Mutating a minibinder against an ArsR-type protein

The target is a bacterial HTH arsR-type domain-containing protein: MQIRSDDRQTRDAEIAALAKALSHPARIRILRMLQAAPGCIGGEIVETIGLAQSTVSEHLRILKAAGVISGEIDGPRICYALTPAALAPLTDLISGLTPSPAGACCLPAAKDIA

The starting binder has 77 residues: SKTIKELVEEPMEIKRELDELHPELADEALDIFDEGQEKGDLEEFQKKFLEFLEKYAEDDPEVRELLKKLKKIVKKN

A model of the two together, with the target as the first chain:
Amino acid sequence: MQIRSDDRQTRDAEIAALAKALSHPARIRILRMLQAAPGCIGGEIVETIGLAQSTVSEHLRILKAAGVISGEIDGPRICYALTPAALAPLTDLISGLTPSPAGACCLPAAKDIA
Amino acid sequence: SKTIKELVEEPMEIKRELDELHPELADEALDIFDEGQEKGDLEEFQKKFLEFLEKYAEDDPEVRELLKKLKKIVKKN
């Protein structure tokens, strides 16, 4: 019933880890590629992104470890796909960062003009 | 003959070993690889990765061994 501060700290850490996984231009490019063509194989990603295969593999490992993508074995290859639900804690934070209109107090009230 | 993309493959194995020892350094090390490839500058990549390992090798014998491996790779090229 009661929410403890440890639970909030755990959520904050999860959000930070998701943000950290996204905090690299190469990983953003990979995510955009997977959005456009779900199930991209690592070789297709390498051909498009302009980095060495081993470098791309490290970016994919980071994204996979954070849960942002999944890797599925398809015979001798791995197919990668987005896991959008894993980003919900970060999305919820970002959507909620709009200041409340009721909290704005630094502007002159309309009554001061009249 | 060989491109920078081909020449970073052996150093990446060293980076993976470093990741096992010091996972907190993984992204900083990876930035060095990305930057070198984007700029097409093998010498700058090698210099930066050597300096990166040297920074941590003073206090860590396992990193010191990785540094020795990287120096061999750089001499080969």

Every structure and every change in binding described here is computed, not measured.

The first mutant carries D31E and Q37E in the binder's second helix. Asp31 hydrogen bonds to the target's His24, while Gln37 rests on target Leu51 and Ala52 and hydrogen bonds to Thr55 and the Ala52 backbone. Predicted affinity improves on the starting design, and both mutations are kept. Glu31 now lies against His24, and Glu37 preserves the glutamine's hydrogen bonds. A charged carboxylate is a stronger acceptor than an amide, which may help, though neither mutation is tested alone.

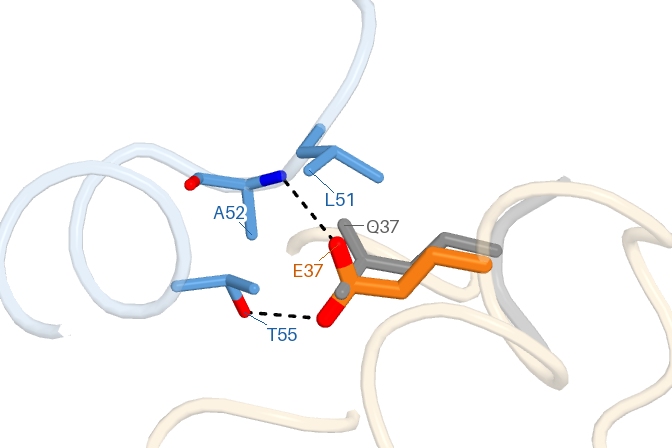
Q37E beside Leu51, Ala52 and Thr55, with the old side chain gray, the new one orange and target residues blue. Each close-up shows one of several predicted models, with close polar atoms joined by dashes; the discussion ignores those that don't recur across predictions.

Next come S1G and D34E. The binder's Ser1 has no lasting contact, whereas Asp34 hydrogen bonds to target His24 and His59. Following these mutations, predicted binding is greatly reduced, and no reliable pose emerges. The longer glutamate may misplace its carboxylate between the histidines, although S1G cannot be excluded.

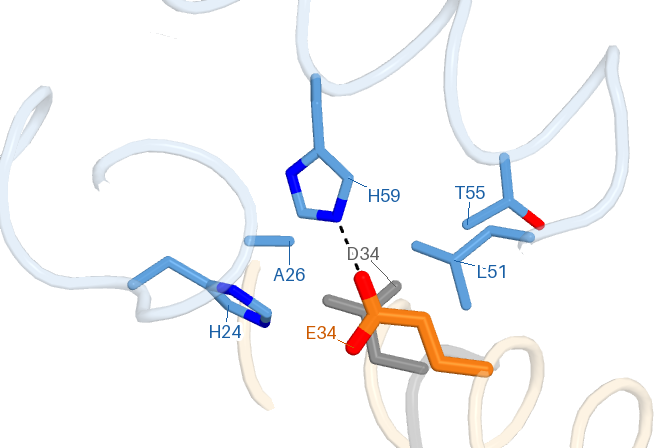
D34E with target His24, Leu51, Thr55 and His59.

V8Q changes a first-helix valine that grazes target Ala52 and Thr55, and D27W replaces a second-helix aspartate paired with target Arg27. The modelled complex appears far less stable than with the best design so far, and its arrangement is uncertain. Tryptophan cannot form the salt bridge, and glutamine makes position 8 longer and polar; either could be responsible.

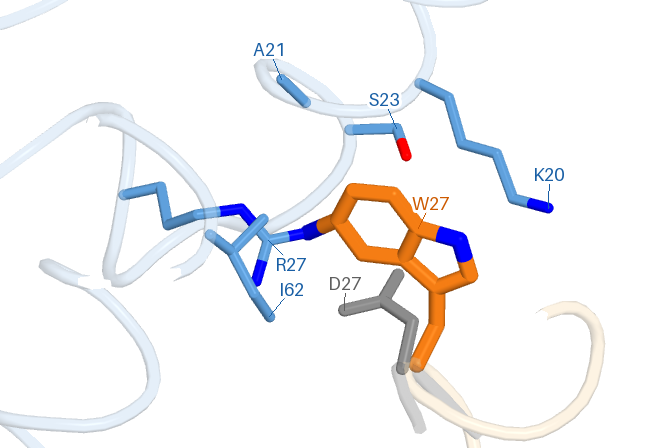
D27W with target Lys20, Ser23, Arg27 and Ile62.

E31T and D34I replace the binder's Glu31, which lies on target His24, and Asp34, which bonds to His24 and His59. The predicted interaction is much weaker than that of the best design so far, with no dependable pose. Isoleucine cannot hydrogen bond to the histidines, and both new residues are beta-branched, which helices tend to disfavor.

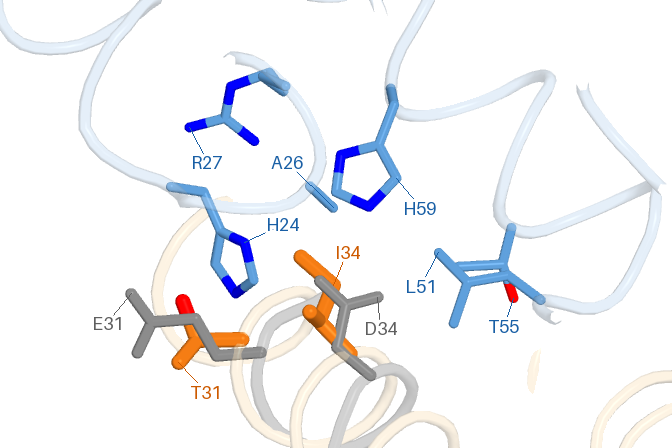
D34I and E31T with target His24, Arg27, Leu51 and His59.

E9D shortens a binder glutamate that hydrogen bonds to target Ser54, and D34Y puts a ring in place of the histidine-bound aspartate. The affinity prediction is an improvement over the best design so far, and both mutations go forward. Asp9 keeps the Ser54 bond. Tyr34 gives up the histidine hydrogen bonds, but lies against target His24, Ala26 and Leu51 and hydrogen bonds to Arg29. The binder's Asp27 also switches from target Arg27 to Lys20. The ring's broad contact is the likeliest gain, and it shows that position 34 need not be acidic.

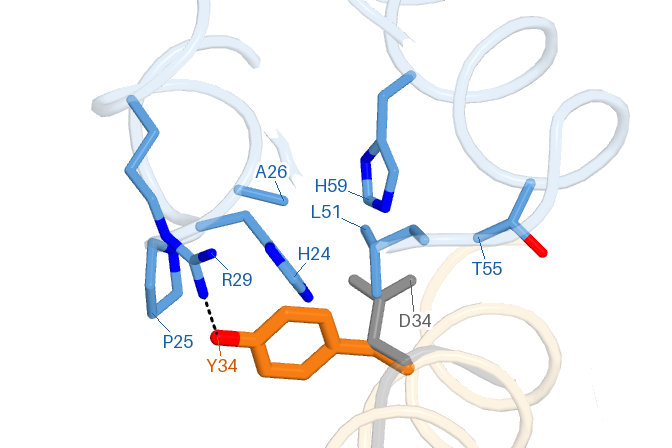
D34Y with target His24, Ala26, Arg29, Leu51 and His59.

E37M alters the binder glutamate that sits on target Leu51, Ala52 and Thr55 and hydrogen bonds to Thr55 and the Ala52 backbone. After this mutation, computed binding falls sharply, and the binder cannot be placed with confidence. Methionine has similar reach but is a poor acceptor, suggesting that nonpolar contact alone is not enough here.

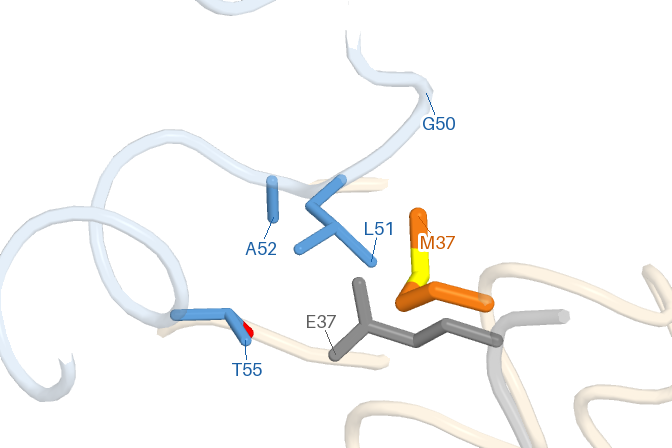
E37M with target Gly50, Leu51, Ala52 and Thr55.

E37V changes the same glutamate, while E38Q neutralizes its neighbor, which forms a salt bridge with target Arg29. Carrying both, the complex is predicted to be far less stable than with the best design so far, and no clear pose is found. Valine cannot make the hydrogen bonds and glutamine lacks the charge, so both losses may contribute.

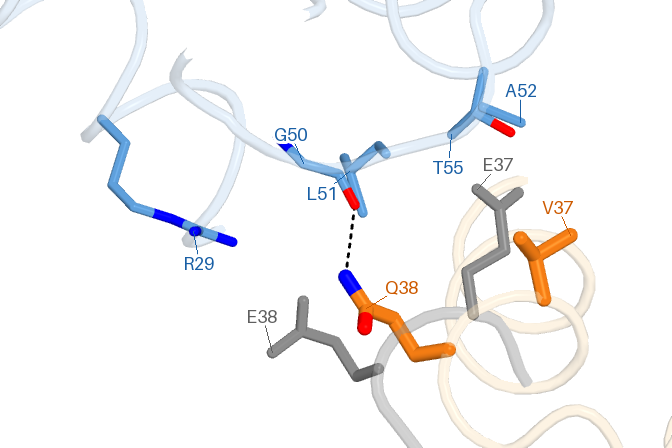
E37V and E38Q with target Arg29, Leu51, Ala52 and Thr55.

L30M replaces a second-helix leucine resting on target Glu58 and His59, and E37A cuts the Thr55-bound glutamate down to a methyl group. The binder is expected to interact much more weakly than the best design so far, and its placement is unresolved. Losing the hydrogen bonds at 37 could suffice, so little is learned about methionine at 30.

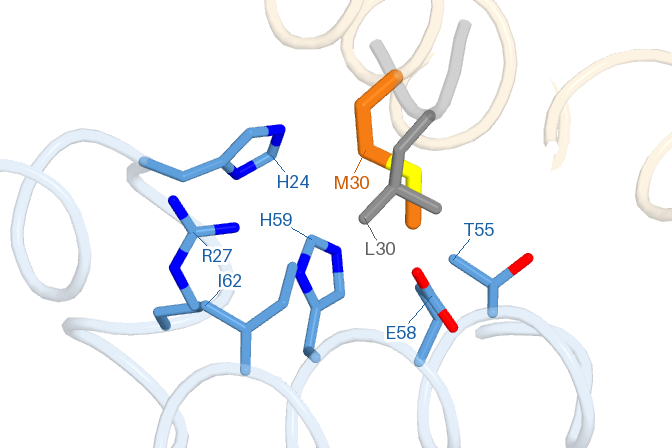
L30M with target His24, Glu58, His59 and Ile62.

D9E lengthens the binder's partner for target Ser54, and E37R reverses the charge beside target Ala52 and Thr55. Predicted affinity declines steeply from the best design so far, without a trustworthy pose. Glu9 was tolerated in earlier designs, so suspicion falls on arginine, a long hydrogen bond donor where an acceptor seems needed.

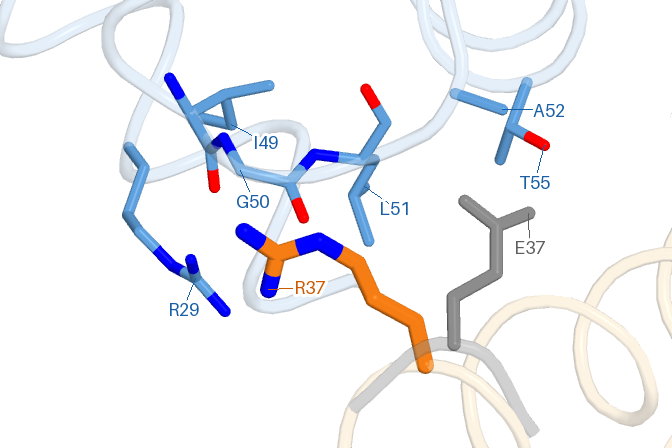
E37R laid onto the earlier design's pose, with target Arg29, Leu51, Ala52 and Thr55.

K5F replaces a first-helix lysine that touches target Leu51 and Ala52 and hydrogen bonds to the Gly50 backbone. With it comes D27E, lengthening the aspartate paired with target Lys20. Predicted binding is essentially unaltered, and neither is kept. Phe5 covers the same loop without the hydrogen bond, and Glu27 pairs with target Arg27. Each seems to trade one contact for a comparable one.

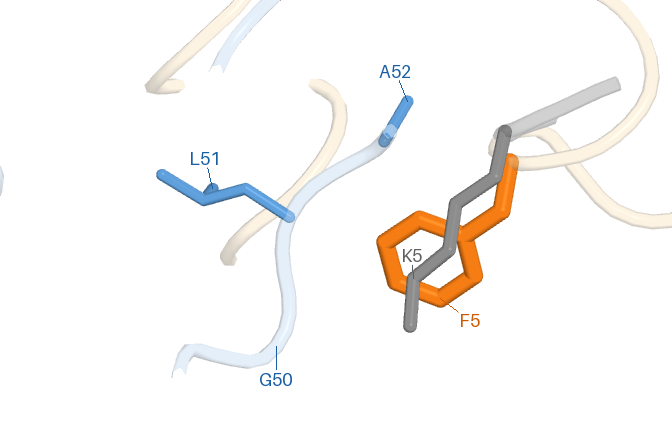
K5F with target Gly50, Leu51 and Ala52.

E37A now appears alone, removing the binder side chain that bonds to target Thr55 and the Ala52 backbone. The modelled complex looks far less stable than with the best design so far and has no well-defined pose. Alanine suits a helix, so the lost contacts are the probable cause. This mutation is also enough to explain the result with L30M.

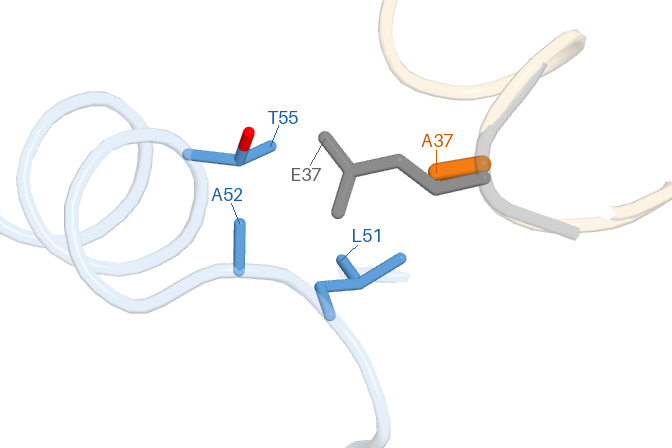
E37A laid onto the earlier design's pose, with target Leu51, Ala52 and Thr55.

E31D restores the original aspartate where the binder's glutamate now hydrogen bonds to target His24, and F45L changes a third-helix residue with no persistent target contact. The predicted interaction is stronger than that of the best design so far, and both are kept. Asp31 only brushes His24, and Leu45 stays off the interface. Elsewhere, the binder's Val8 settles on target Ala52 as Lys5 leaves it, Lys15 pairs with target Glu58, and Asp27 returns to Arg27. The mutated residues' own contacts do not explain the gain; a small shift of the helices might.

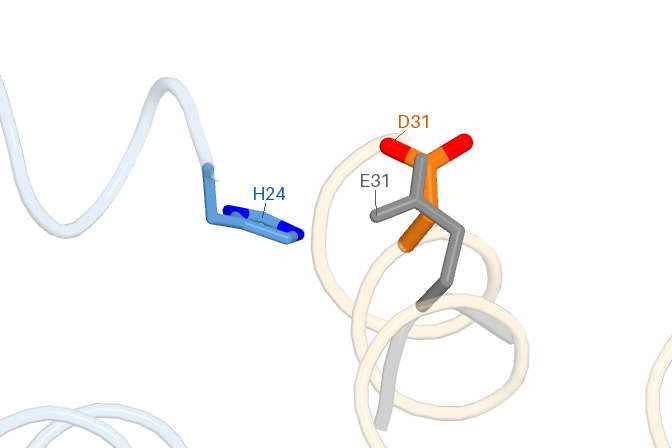
E31D with target His24.

I4V trims a binder isoleucine that just reaches target Ala52, and R16E reverses a first-helix arginine that forms a salt bridge with target Glu58. Computed affinity declines from the best design so far. Val4 makes much the same faint contact, but Glu16 now sets a negative charge beside Glu58. That repulsion probably outweighs any relief from removing a positive charge near target Arg61.

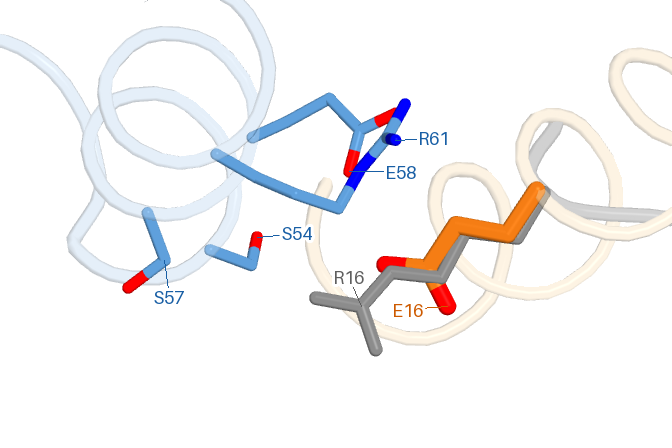
R16E with target Ser54, Glu58 and Arg61.

V8H replaces the binder valine seated on target Ala52, and F33Y adds a hydroxyl to a second-helix ring that skims target Thr55. Following these mutations, modelled binding is reduced. His8 keeps the Ala52 contact and adds hydrogen bonds to target Ser54 and Thr55, while Tyr33 remains marginal. The contacts do not account for the loss, though burying polar groups can cost more than their new bonds return.

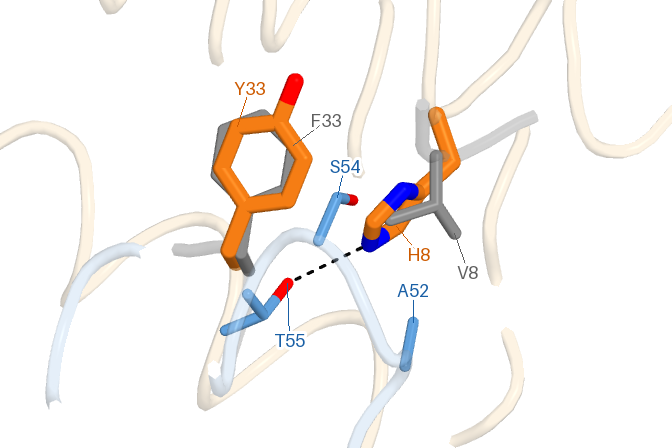
V8H and F33Y with target Ala52, Ser54 and Thr55.

V8A, on its own, shrinks the binder's side chain against target Ala52. The predicted complex is much less stable than with the best design so far. Ala8 scarcely reaches target Ala52 and Ser54, and renewed contact between the binder's Lys5 and Ala52 does not compensate. Valine apparently fills a small space that alanine leaves open.

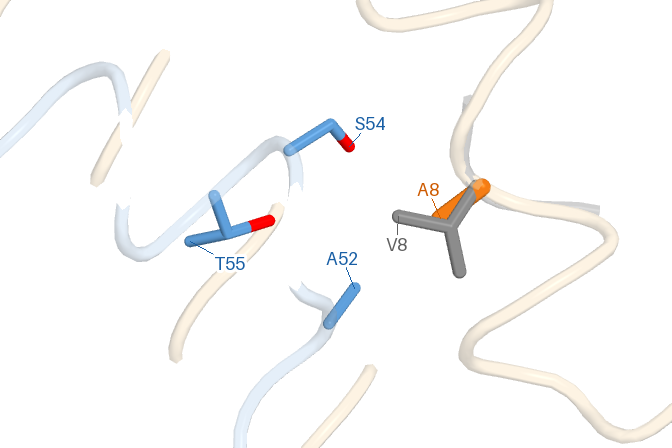
V8A with target Ala52, Ser54 and Thr55.

A26I enlarges the binder's own Ala26, a second-helix residue with no stable target contact. The mutant is predicted to interact more strongly than the best design so far, and it goes forward. Ile26 lightly touches target Ile62, while the binder's Lys15 gains contact with target Glu58 and Leu30 loses it. So faint a nonpolar contact may be only part of the reason; isoleucine could also adjust how the binder's helices sit together.

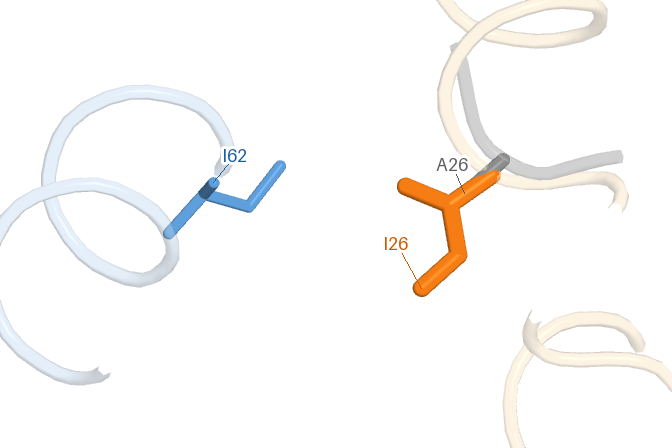
A26I with target Ile62.

K15L and D19A remove opposite charges from the binder's first helix. Lys15 pairs with target Glu58 but lies near Arg61, and Asp19 pairs with Arg61 but lies near Glu58. Predicted affinity shows no real departure from the best design so far, and neither is kept. Leu15 still rests on Glu58, and Ala19 hardly reaches either residue. The lost attractions and lost repulsions may roughly cancel.

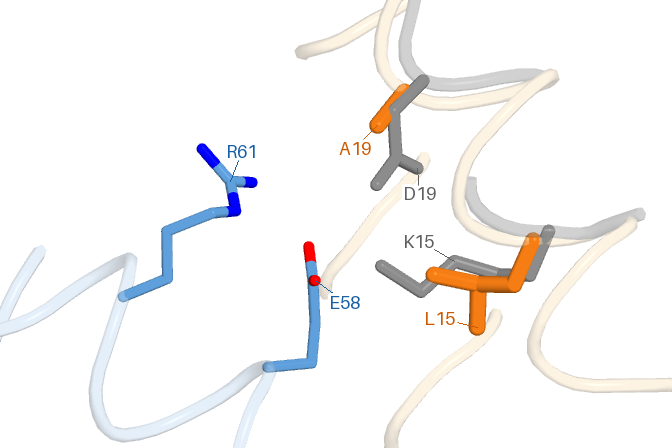
K15L and D19A with target Glu58 and Arg61.

M12N replaces a first-helix methionine lying across target Ser54, Thr55 and Glu58, and L30R replaces the binder leucine on target His59. Computed binding is greatly reduced, and no convincing pose remains. Both mutations put polar groups where nonpolar side chains cover the target's helix, a plausible cause, though their shares cannot be separated.

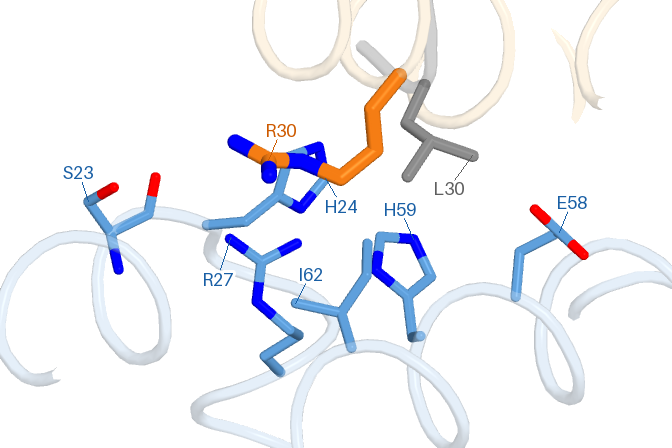
L30R laid onto the earlier design's pose, with target His24, Arg27, Glu58 and His59.

V8L enlarges the binder valine on target Ala52, and E38V removes the glutamate paired with target Arg29. The modelled complex appears far less stable than with the best design so far. Leu8 only grazes Ala52 and Ser54, Val38 just reaches Leu51, and the binder's Asp9 loses its bond to Ser54. A poorer fit at 8 and the missing salt bridge may both matter.

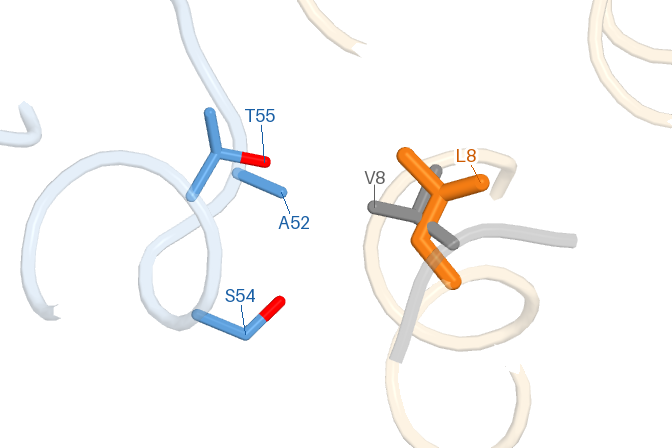
V8L with target Ala52, Ser54 and Thr55.

The best design overall is the A26I mutant, which differs from the start by E9D, A26I, D34Y, Q37E and F45L. Its interface is modelled with confidence, and its predicted binding is far better than the starting design's: SKTIKELVDEPMEIKRELDELHPELIDEALDIFYEGEEKGDLEELQKKFLEFLEKYAEDDPEVRELLKKLKKIVKKN

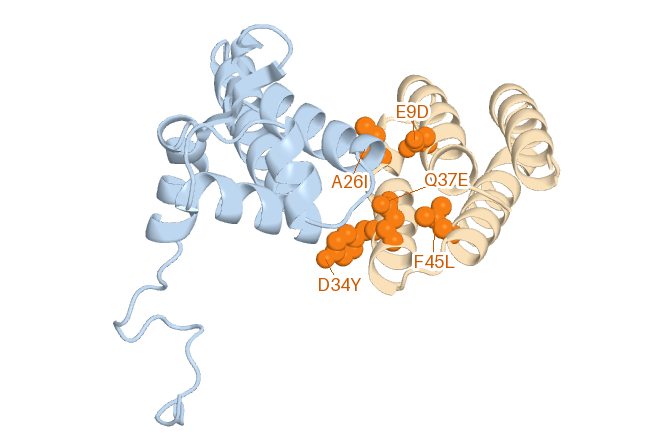
The final complex, with the target pale blue, the binder pale orange and the side chains that differ from the start as orange spheres.

Against this target, the predictions most clearly favor a hydrogen bond acceptor at binder position 37, glutamate or the original glutamine, reaching target Thr55 and the Ala52 backbone. They also favor valine at 8 against target Ala52 and isoleucine at 26 near target Ile62. With less certainty, since these changes came in pairs, they favor tyrosine at 34 over target His24, Pro25, Ala26 and Leu51, and nonpolar Met12 and Leu30 on the target helix running from Ser54 to His59.

Around this center, the preferred binder has arginine at 16 for target Glu58, acidic residues at 27 and 38 for target Arg27 and Arg29, and an acceptor at 9 for target Ser54. Positions 5, 15 and 19 look more tolerant. The predictions argue against nonpolar or positive residues at 37 and alanine at 8, and more tentatively against larger residues at 8, glutamate or isoleucine at 34, polar residues at 12 and 30, and a negative charge at 16.